# Recognition of a YceI family protein by a nanobody

The target was a YceI family protein from the Bacteroidota/Chlorobiota group: MDKFFLLMLFMVPAIFAPAQDLHITRTGKIVFHAGTSLEDIDAANNEVASVINVKTGEIAFTVLIKSFHFKRALMEEHFNENYMESSKYPKSVFKGFITDIGNVNFSGDGSYKVTAEGDLTIHNITKRITVPAVITVTGGKIAATAGFKVKIADYNIKIPGVVADKISKEADIKIDCRYEQR

The starting binder was a nanobody of 125 residues: QVQLVESGGGLVQTGGSLRLSCAASGRTSSIAGMGWFRQAPGKEREFVSSIGGSFSSTFYANSVKGRFTISRDNAKNTVYLQMNSLKAEDTAVYYCAAISVANVYPRNPSSYAYWGQGTQVTVSS

Predicted complex (target, then binder):
């Protein structure tokens, strides 16, 4: 069993990414808020895929847009059909690095403020972003949390004038991913 | 100790294509990513493209997006830069570089601990 497991892990990564350096989740969480004083607009996605190489700091996220859920079914339909065009652009992607991964001691419990830098693709528009984040190590398990704002117009997301006072020009995004060693 | 060897430079006409190669040897397990920089006479060295070692995360300078493609052959520890639709302003010495595992800023030359000697690319009209 252990020999087969090690062989499978060794066959997956490139020579720069042994399996023991990779931590993965398929159930990461993203919530966002884009409401105003006139209306609460909140959505949650609990099917976020993410991988981190804890040795190099390389990190990636894949976010299915249709996995975002709203309290109101009509709002969810408009989000997918009219705003994000999720049939045409089904995924948002981030690829980048935790630029100061060397500050994280993975050998013991701790909480570390870090910086992630990379390219965020939303609605087929790619922007370079820099985001503060926290890496938490607990019992050998890794969690990444972050909060940042996205300007909706930067990603060519058009908001009809009839609802413009209900939808914030910026979305507040919170990320919570808890990884398992691959 | 990582050694980088570039190849594939040369003279090419405007609109033409060229493929650069960079082979890494030595302690390659310490490399977080590899990239290309270029330096024209009288100018500062500028970022061209980079690729991450784990997930092939790619980054491009705005001046080369859509024309240049970076790729990686993991079995050979080699990174390639396919340069299409070449312009006179692409004329430069192109340097391969490798990022160490700490303080990784793919666009910043200070993040790269290892550098090749460079290969000349000349684009003529």
């Amino acid at each position: 069993m252990d020999k087969f497991f090690l062989l499978m892990l060794f066959m997956v990564p490139a020579i720069f990414a042994p399996a023991q350096d990779l931590h993965i989740t398929r159930t990461g969480k993203i919530v966002f808020h884009a409401g105003t004083s006139l209306e609460d607009i909140d959505a949650a996605n609990n099917e976020v895929a993410s991988v981190i190489n804890v040795k190099t700091g390389e990190i990636a996220f894949t976010v299915l847009i249709k996995s975002f859920h709203f309290k109101r079914a009509l709002m969810e339909e408009h989000f997918n059909e009219n705003y994000m065009e999720s049939s045409k652009y089904p995924k948002s992607v981030f690829k980048g690095f935790i630029t100061d991964i060397g500050n994280v001691n993975f050998s013991g419990d701790g909480s570390y403020k870090v910086t992630a830098e990379g390219d965020l693709t939303i609605h087929n528009i790619t922007k370079r972003i820099t985001v503060p984040a926290v890496i938490t190590v607990t019992g050998g398990k890794i969690a990444a949390t972050a909060g940042f704002k996205v300007k909706i117009a930067d990603y060519n997301i058009k908001i009809p004038g009839v609802v413009a006072d209900k939808i914030s020009k910026e979305a507040d995004i919170k990320i919570d991913c808890r990884y398992e060693q691959r | 100790q990582v050694q980088l060897v570039e190849s594939g430079g040369g003279l090419v006409q405007t609109g033409g294509s060229l493929r650069l190669s960079c082979a890494a040897s030595g302690r390659t397990s310490s490399i977080a990513g590899m990239g290309w920089f270029r330096q024209a006479p009288g100018k500062e060295r500028e970022f061209v493209s980079s690729i991450g070692g784990s997930f092939s995360s790619t980054f491009y300078a705005n001046s080369v997006k859509g024309r240049f493609t970076i790729s990686r052959d993991n079995a050979k520890n080699t990174v390639y830069l396919q340069m299409n639709s070449l312009k006179a302003e692409d004329t430069a010495v192109y340097y391969c570089a490798a990022i160490s595992v700490a303080n990784v800023y793919p666009r910043n030359p200070s993040s790269y601990a290892y550098w090749g000697q460079g290969t000349q690319v000349t684009v003529s009209s």

The site lay mainly on target strands bearing Val51, Asn53, Glu58, Lys95 and Phe97. The nanobody's second complementarity-determining region, CDR2, packed against them and hydrogen-bonded to target Glu58. CDR3 reached target Phe97, Thr99, Asp119 and Arg128, while CDR1 touched target Phe16 and Thr56. Residues are numbered sequentially along each chain, without an antibody numbering scheme.

All structures and binding effects described here were computed, and none was measured. Each mutant was made from the best design so far, called the working design, and compared with it.

## Ile31Leu + Gly52Glu

In CDR1, Ile31 had packed against target Phe16, while Gly52 in CDR2 had only grazed target Glu58 and Phe97. The mutant was predicted to bind more weakly. It could not be placed reliably on the target, but a new carboxylate near target Glu58 may have been repelled.

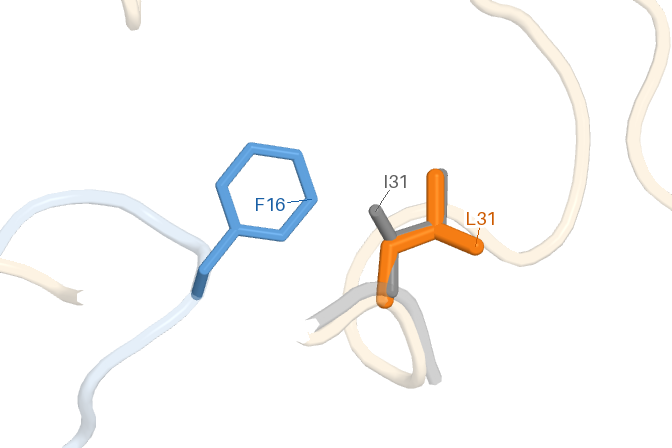
Ile31Leu on the earlier pose beside target Phe16, with the old side chain gray, the new one orange and the target blue. In every panel, a dashed line is a polar contact in that particular model; the text counts only contacts that most of the models share.

## Ser54Gly + Arg107Glu

Ser54 in CDR2 had hydrogen-bonded to target Asn53 and Glu58. Arg107 in CDR3 had formed a salt bridge with target Asp119 and rested against the like-charged target Arg128. The predicted effect was negative, and the pose was uncertain. Either losing the hydroxyl or reversing the charge beside target Asp119 could have been responsible.

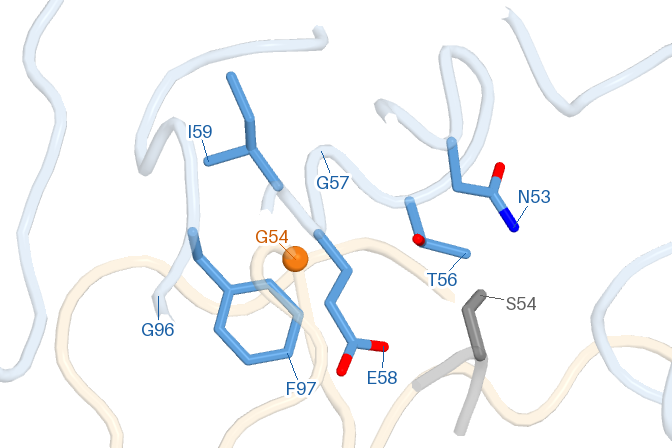
Ser54Gly on the earlier pose, near target Asn53, Glu58 and Phe97.

## Gly52Asp + Asn103Ala

Both binder residues had made only glancing contact, Gly52 with target Glu58 and Phe97, and Asn103 in CDR3 with target Thr99 and Asp100. Weaker binding was predicted. No dependable pose emerged, although an acid beside target Glu58 was again a plausible liability.

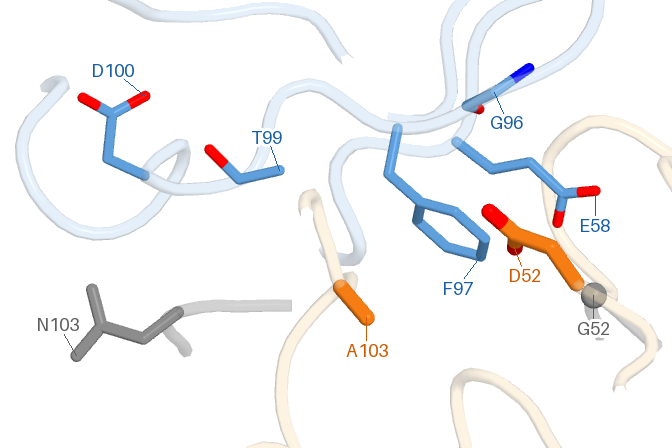
Asn103Ala and Gly52Asp on the earlier pose, with target Glu58, Phe97, Thr99 and Asp100.

## Gly52Asp + Arg107Gly

The same aspartate was paired with removal of the binder side chain that had bridged to target Asp119. This mutant was also predicted to bind more weakly, and its contacts could not be assigned. It may have both introduced a repulsion and lost an attraction.

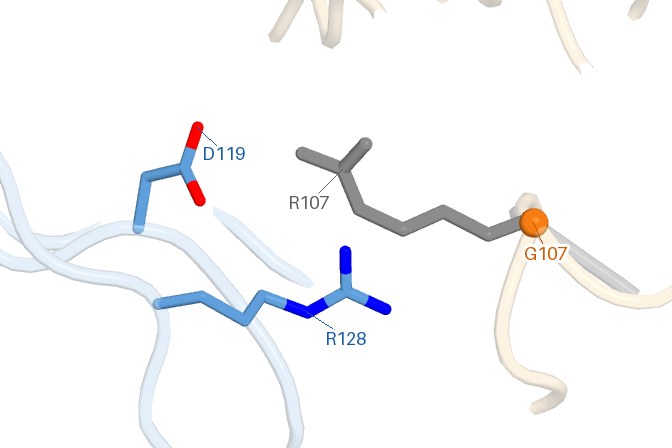
Arg107Gly on the earlier pose, with target Asp119 and Arg128.

## Ser29Asn + Arg107Leu

Ser29 in CDR1 had no persistent partner, whereas binder Arg107 had engaged target Asp119 and Arg128. The pair had a negative predicted effect and left the pose unresolved. Leucine retains nonpolar bulk but cannot form a salt bridge, so the lost arginine seemed the likelier cause.

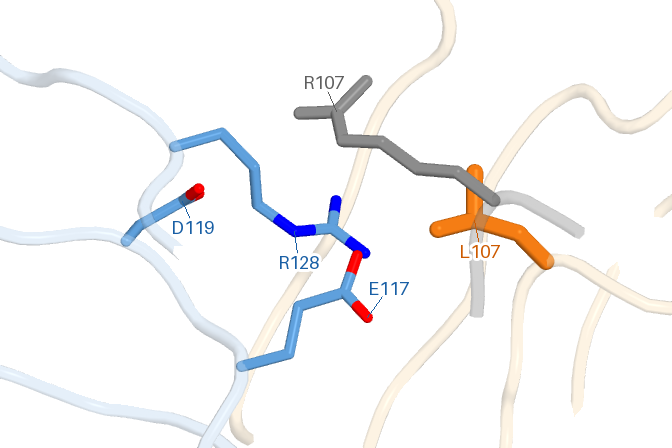
Arg107Leu with target Glu117, Asp119 and Arg128.

## Gly52Tyr

Binder Gly52, at the edge of target Glu58 and Phe97, was now changed alone. Predicted binding weakened, with no trustworthy pose. Because tyrosine is uncharged, repulsion could not explain every result at this position. A shortage of room, or a backbone conformation suited to glycine, would fit the acids and the aromatic ring alike.

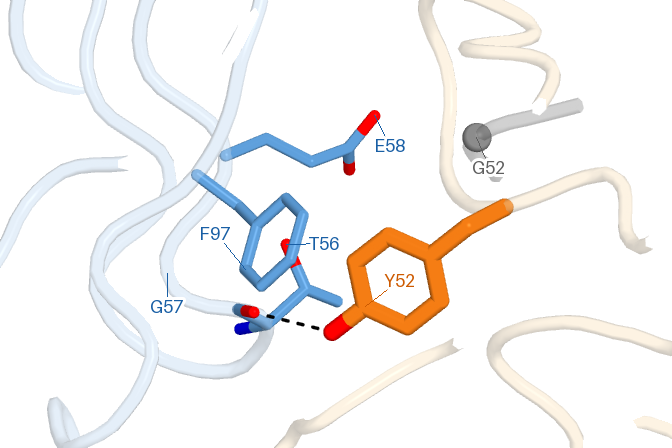
Gly52Tyr with target Thr56, Gly57, Glu58 and Phe97.

## Ala32Thr + Gly52Arg + Gly53Phe

Three small binder residues were enlarged. Ala32 in CDR1 had rested on target Thr56, Gly52 had skirted target Glu58, and Gly53 had made a backbone hydrogen bond to that glutamate. The combination was predicted to bind more weakly, so the starting nanobody remained the working design. The mutant's placement was uncertain, but crowding in CDR2 may have outweighed any attraction between arginine and the target's acid.

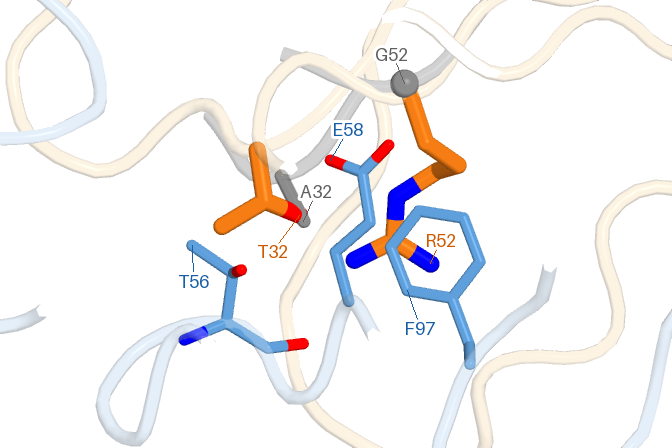
Gly52Arg and Ala32Thr on the earlier pose, with target Thr56, Glu58 and Phe97.

## Phe55Leu

Phe55 in CDR2 had lain against target Leu22, Val51, Ile52, Glu58 and Ile59, a largely aliphatic patch. The mutant was predicted to bind more tightly and became the working design.

Leucine gave up target Leu22 and Ile52, added target Ala60, and kept the other packing and the backbone hydrogen bond to target Glu58. Neighboring binder Ser54 stopped packing on that glutamate. A smaller, branched hydrocarbon may have fitted the strand surface better than a rigid ring.

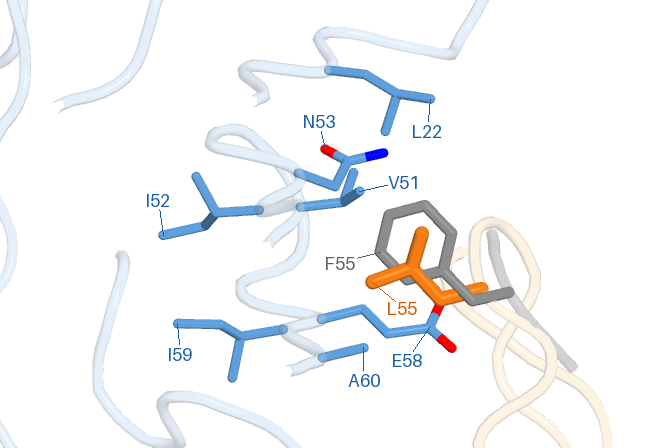
Phe55Leu with target Leu22, Val51, Ile52, Glu58, Ile59 and Ala60.

## Gly52Arg + Tyr105Asn

Binder Gly52 still lay just within reach of target Glu58 and Phe97, and Tyr105 in CDR3 had packed against target Thr99. The predicted effect was strongly negative. No reliable complex was obtained, but added bulk in CDR2 and lost aromatic packing in CDR3 could both have contributed.

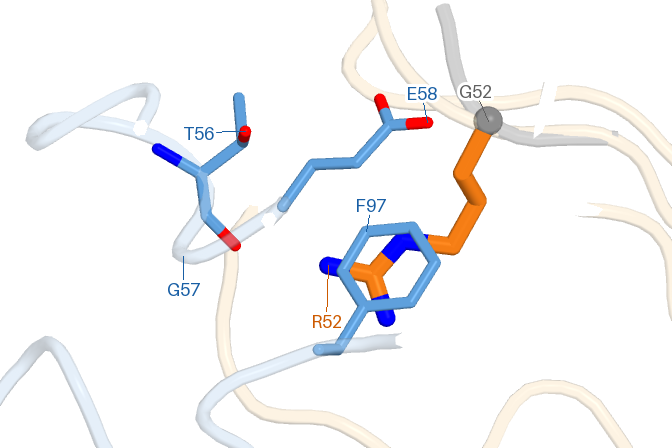
Gly52Arg on the earlier pose, with target Thr56, Gly57, Glu58 and Phe97.

## Gly52Pro + Leu55Lys

Binder Gly52 had brushed target Glu58 and Phe97, while binder Leu55 had covered target Val51, Glu58, Ile59 and Ala60. Much weaker binding was predicted, without a settled pose. Proline restricts the backbone, and lysine is costly to bury against nonpolar residues, so either could have disrupted the fit of CDR2.

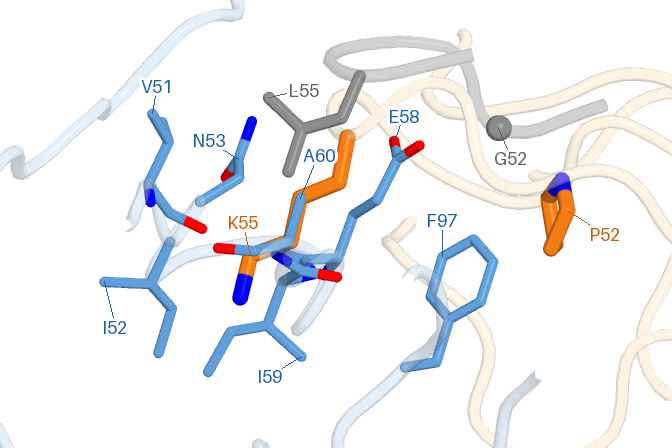
Leu55Lys and Gly52Pro on the earlier pose, with target Val51, Glu58, Ile59, Ala60 and Phe97.

## Ser56Lys

Ser56 in CDR2 had made a backbone hydrogen bond to target Glu58. The lysine mutant was predicted to bind more weakly and was set aside. The hydrogen bond persisted and no salt bridge appeared, so the contacts did not explain the loss.

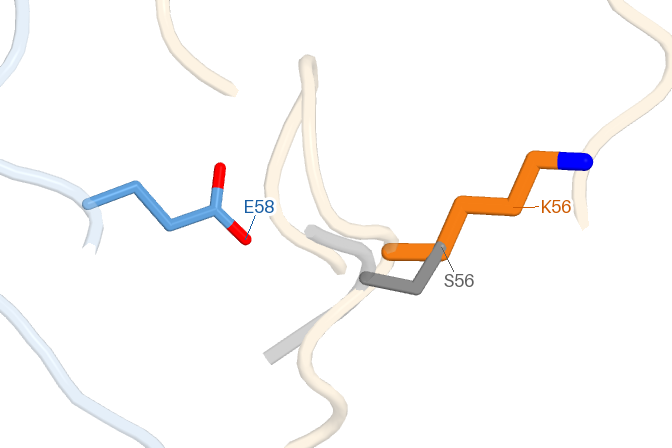
Ser56Lys beside target Glu58.

## Gly53Ser + Pro106Tyr

Gly53 in CDR2 had made a backbone hydrogen bond to target Glu58, and Pro106 in CDR3 had rested on target Phe97. The predicted effect was positive, and both mutations were carried forward.

Binder Tyr106 kept the contact with target Phe97 and extended to target Glu117 and Gly118, whereas Ser53 only grazed target Glu58. Binder Ser54 regained its packing on that glutamate, and binder Phe59 lost contact with target Gly118. The broader reach of tyrosine offered a possible explanation, although neither mutation was tested alone.

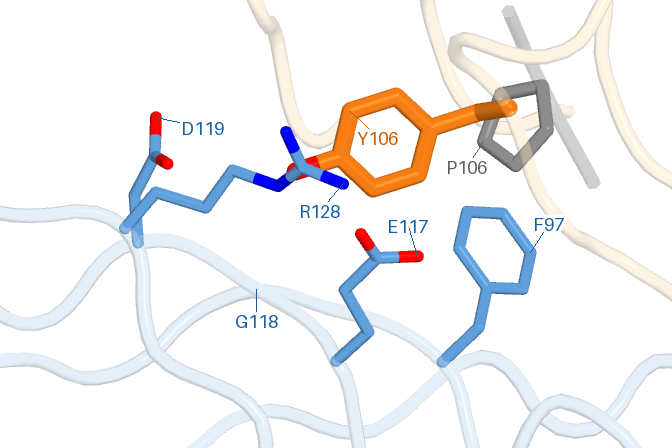
Pro106Tyr with target Phe97, Glu117, Gly118, Asp119 and Arg128.

## Tyr105Leu + Arg107Thr

In CDR3, Tyr105 had contacted target Thr99. Arg107 lay against target Arg128 and by now lacked its original salt bridge. This mutant was predicted to bind far more weakly, and its position on the target was unclear. Any relief of like-charge repulsion was apparently outweighed, perhaps by lost packing or an altered loop shape.

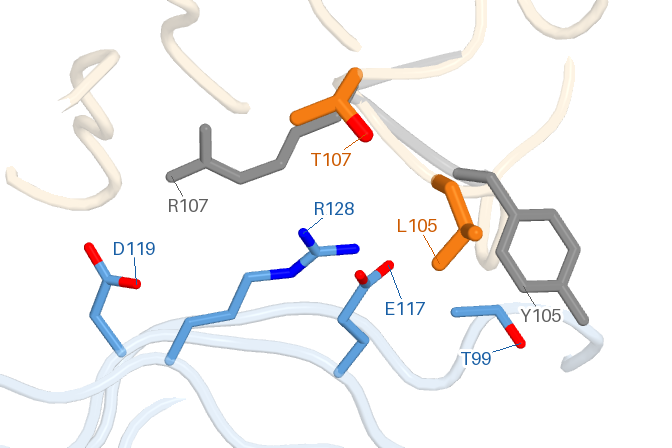
Arg107Thr and Tyr105Leu on the earlier pose, with target Thr99, Glu117, Asp119 and Arg128.

## Ser56Gly

Binder Ser56, whose contact was a backbone hydrogen bond to target Glu58, now lost its side chain. Tighter binding was predicted, and glycine entered the working design.

The local bond survived, and the contact changes appeared in CDR3. Binder Asn103 gained a backbone-to-backbone hydrogen bond with target Thr99, Tyr105 took over packing on target Glu117 from Tyr106, and Tyr106 hydrogen-bonded to target Asp119. Glycine may have allowed a CDR2 turn less accessible to serine or lysine, letting the adjacent loop settle differently.

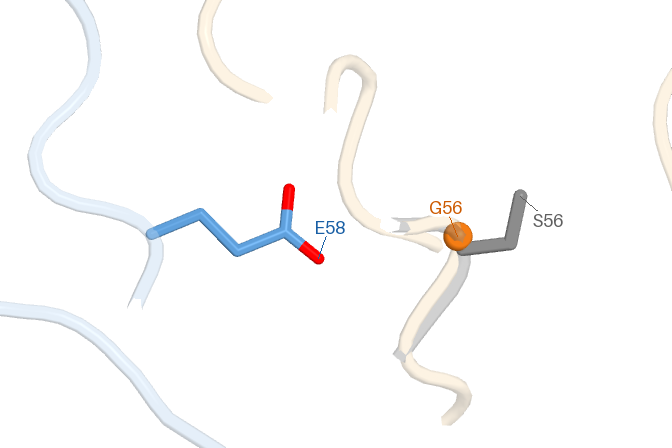
Ser56Gly beside target Glu58.

## Ala32Leu + Phe59Leu + Val104Ile

One residue changed in each binder loop. Ala32 had touched target Thr56, and Phe59 had covered target Lys95, Gly96, Phe97 and Asp119. Val104 had packed on target Phe97 and paired its backbone with that of target Thr99. The mutant was predicted to bind more tightly, and all three mutations were retained.

The pose shifted. Leu32 still met target Thr56, Leu59 lay against target Phe97, Thr99 and Glu117, and Ile104 formed backbone-to-backbone hydrogen bonds with target Ile101 and Gly102. Binder Leu55 gained a backbone hydrogen bond to target Lys95, while binder Ser57 bonded to the backbone of target Gly96 and moved its packing from target Lys95 to Glu58. Binder Ser54 lost its packing on target Glu58, and binder Asn103 its bond to target Thr99. The gain probably reflected this overall reseating and could not be assigned to one mutation.

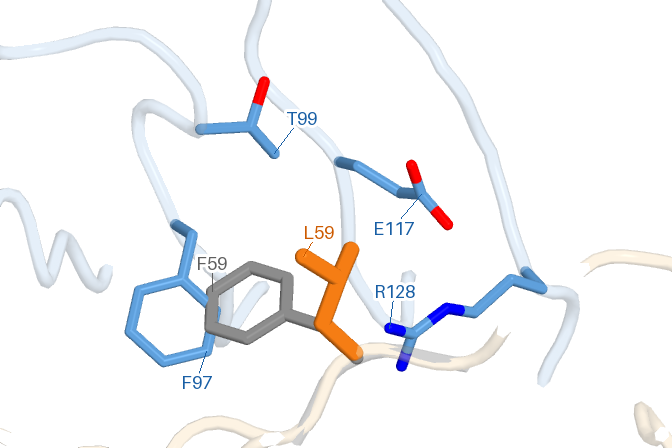
Phe59Leu with target Phe97, Thr99, Glu117 and Arg128, the old binder laid onto the new pose.

## Gly33Ala + Asn103Gly

Gly33 in CDR1 had made no lasting target contact, and binder Asn103 had only brushed target Gly102 and Val104. The predicted effect was positive, and the pair was kept.

Ala33 likewise found no steady partner, and Gly103 lightly touched target Gly102. In the binder framework, Lys65 exchanged a salt bridge with target Glu117 for packing against target Arg128. These contacts did not readily explain the gain, which may have come from loop conformation.

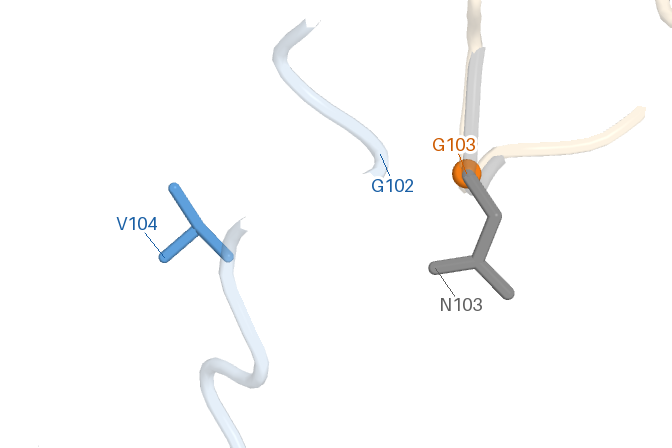
Asn103Gly with target Gly102 and Val104.

## The final design

The best design carried Ala32Leu + Gly33Ala + Gly53Ser + Phe55Leu + Ser56Gly + Phe59Leu + Asn103Gly + Val104Ile + Pro106Tyr. It was predicted to bind far more tightly than the starting nanobody, and its interface was modelled with confidence.

Its sequence was: QVQLVESGGGLVQTGGSLRLSCAASGRTSSILAMGWFRQAPGKEREFVSSIGSSLGSTLYANSVKGRFTISRDNAKNTVYLQMNSLKAEDTAVYYCAAISVAGIYYRNPSSYAYWGQGTQVTVSS

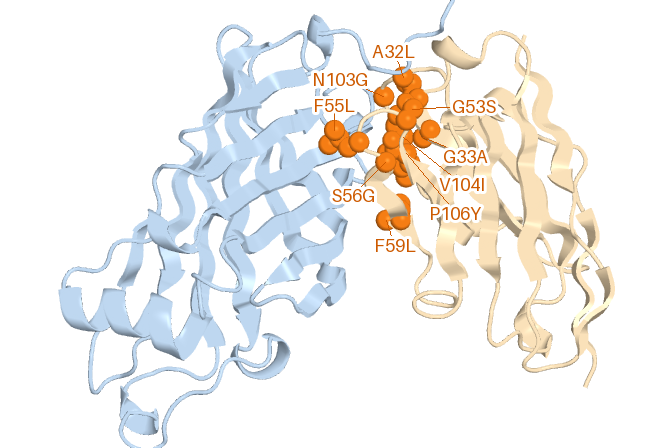
The whole final complex, with the target pale blue, the binder pale orange and side chains that differ from the start as orange spheres.

## What the target asks of a binder

The predictions favored a compact CDR2, with binder residues 53 to 57 making backbone hydrogen bonds to target Glu58. Glycine was preferred at positions 52 and 56, while Ser54 and Ser57 offered small polar side chains to target Asn53 and Glu58. Leucine suited binder position 55, against target Val51 and Ile59. It was also accepted, in combination, at position 59 against target Phe97 and position 32 against target Thr56.

In CDR3, the favored arrangement joined backbone pairing to aromatic packing. In the final model, binder Ile104 bonded to the backbone of target Ile101 and Gly102, and Tyr105 packed against and hydrogen-bonded to target Gly102 and Asn103. Binder Tyr106 covered target Thr56, Phe97 and Thr99, and Arg107 formed a salt bridge with target Glu117. Framework Tyr60 and Lys65 rested against target Arg128.

The predictions argued against large, charged or backbone-restricting residues at binder position 52, and against lysine at position 56. Lysine at position 55 and replacements of Tyr105 or Arg107 were also disfavored, though with less certainty, because each was tested only alongside another mutation.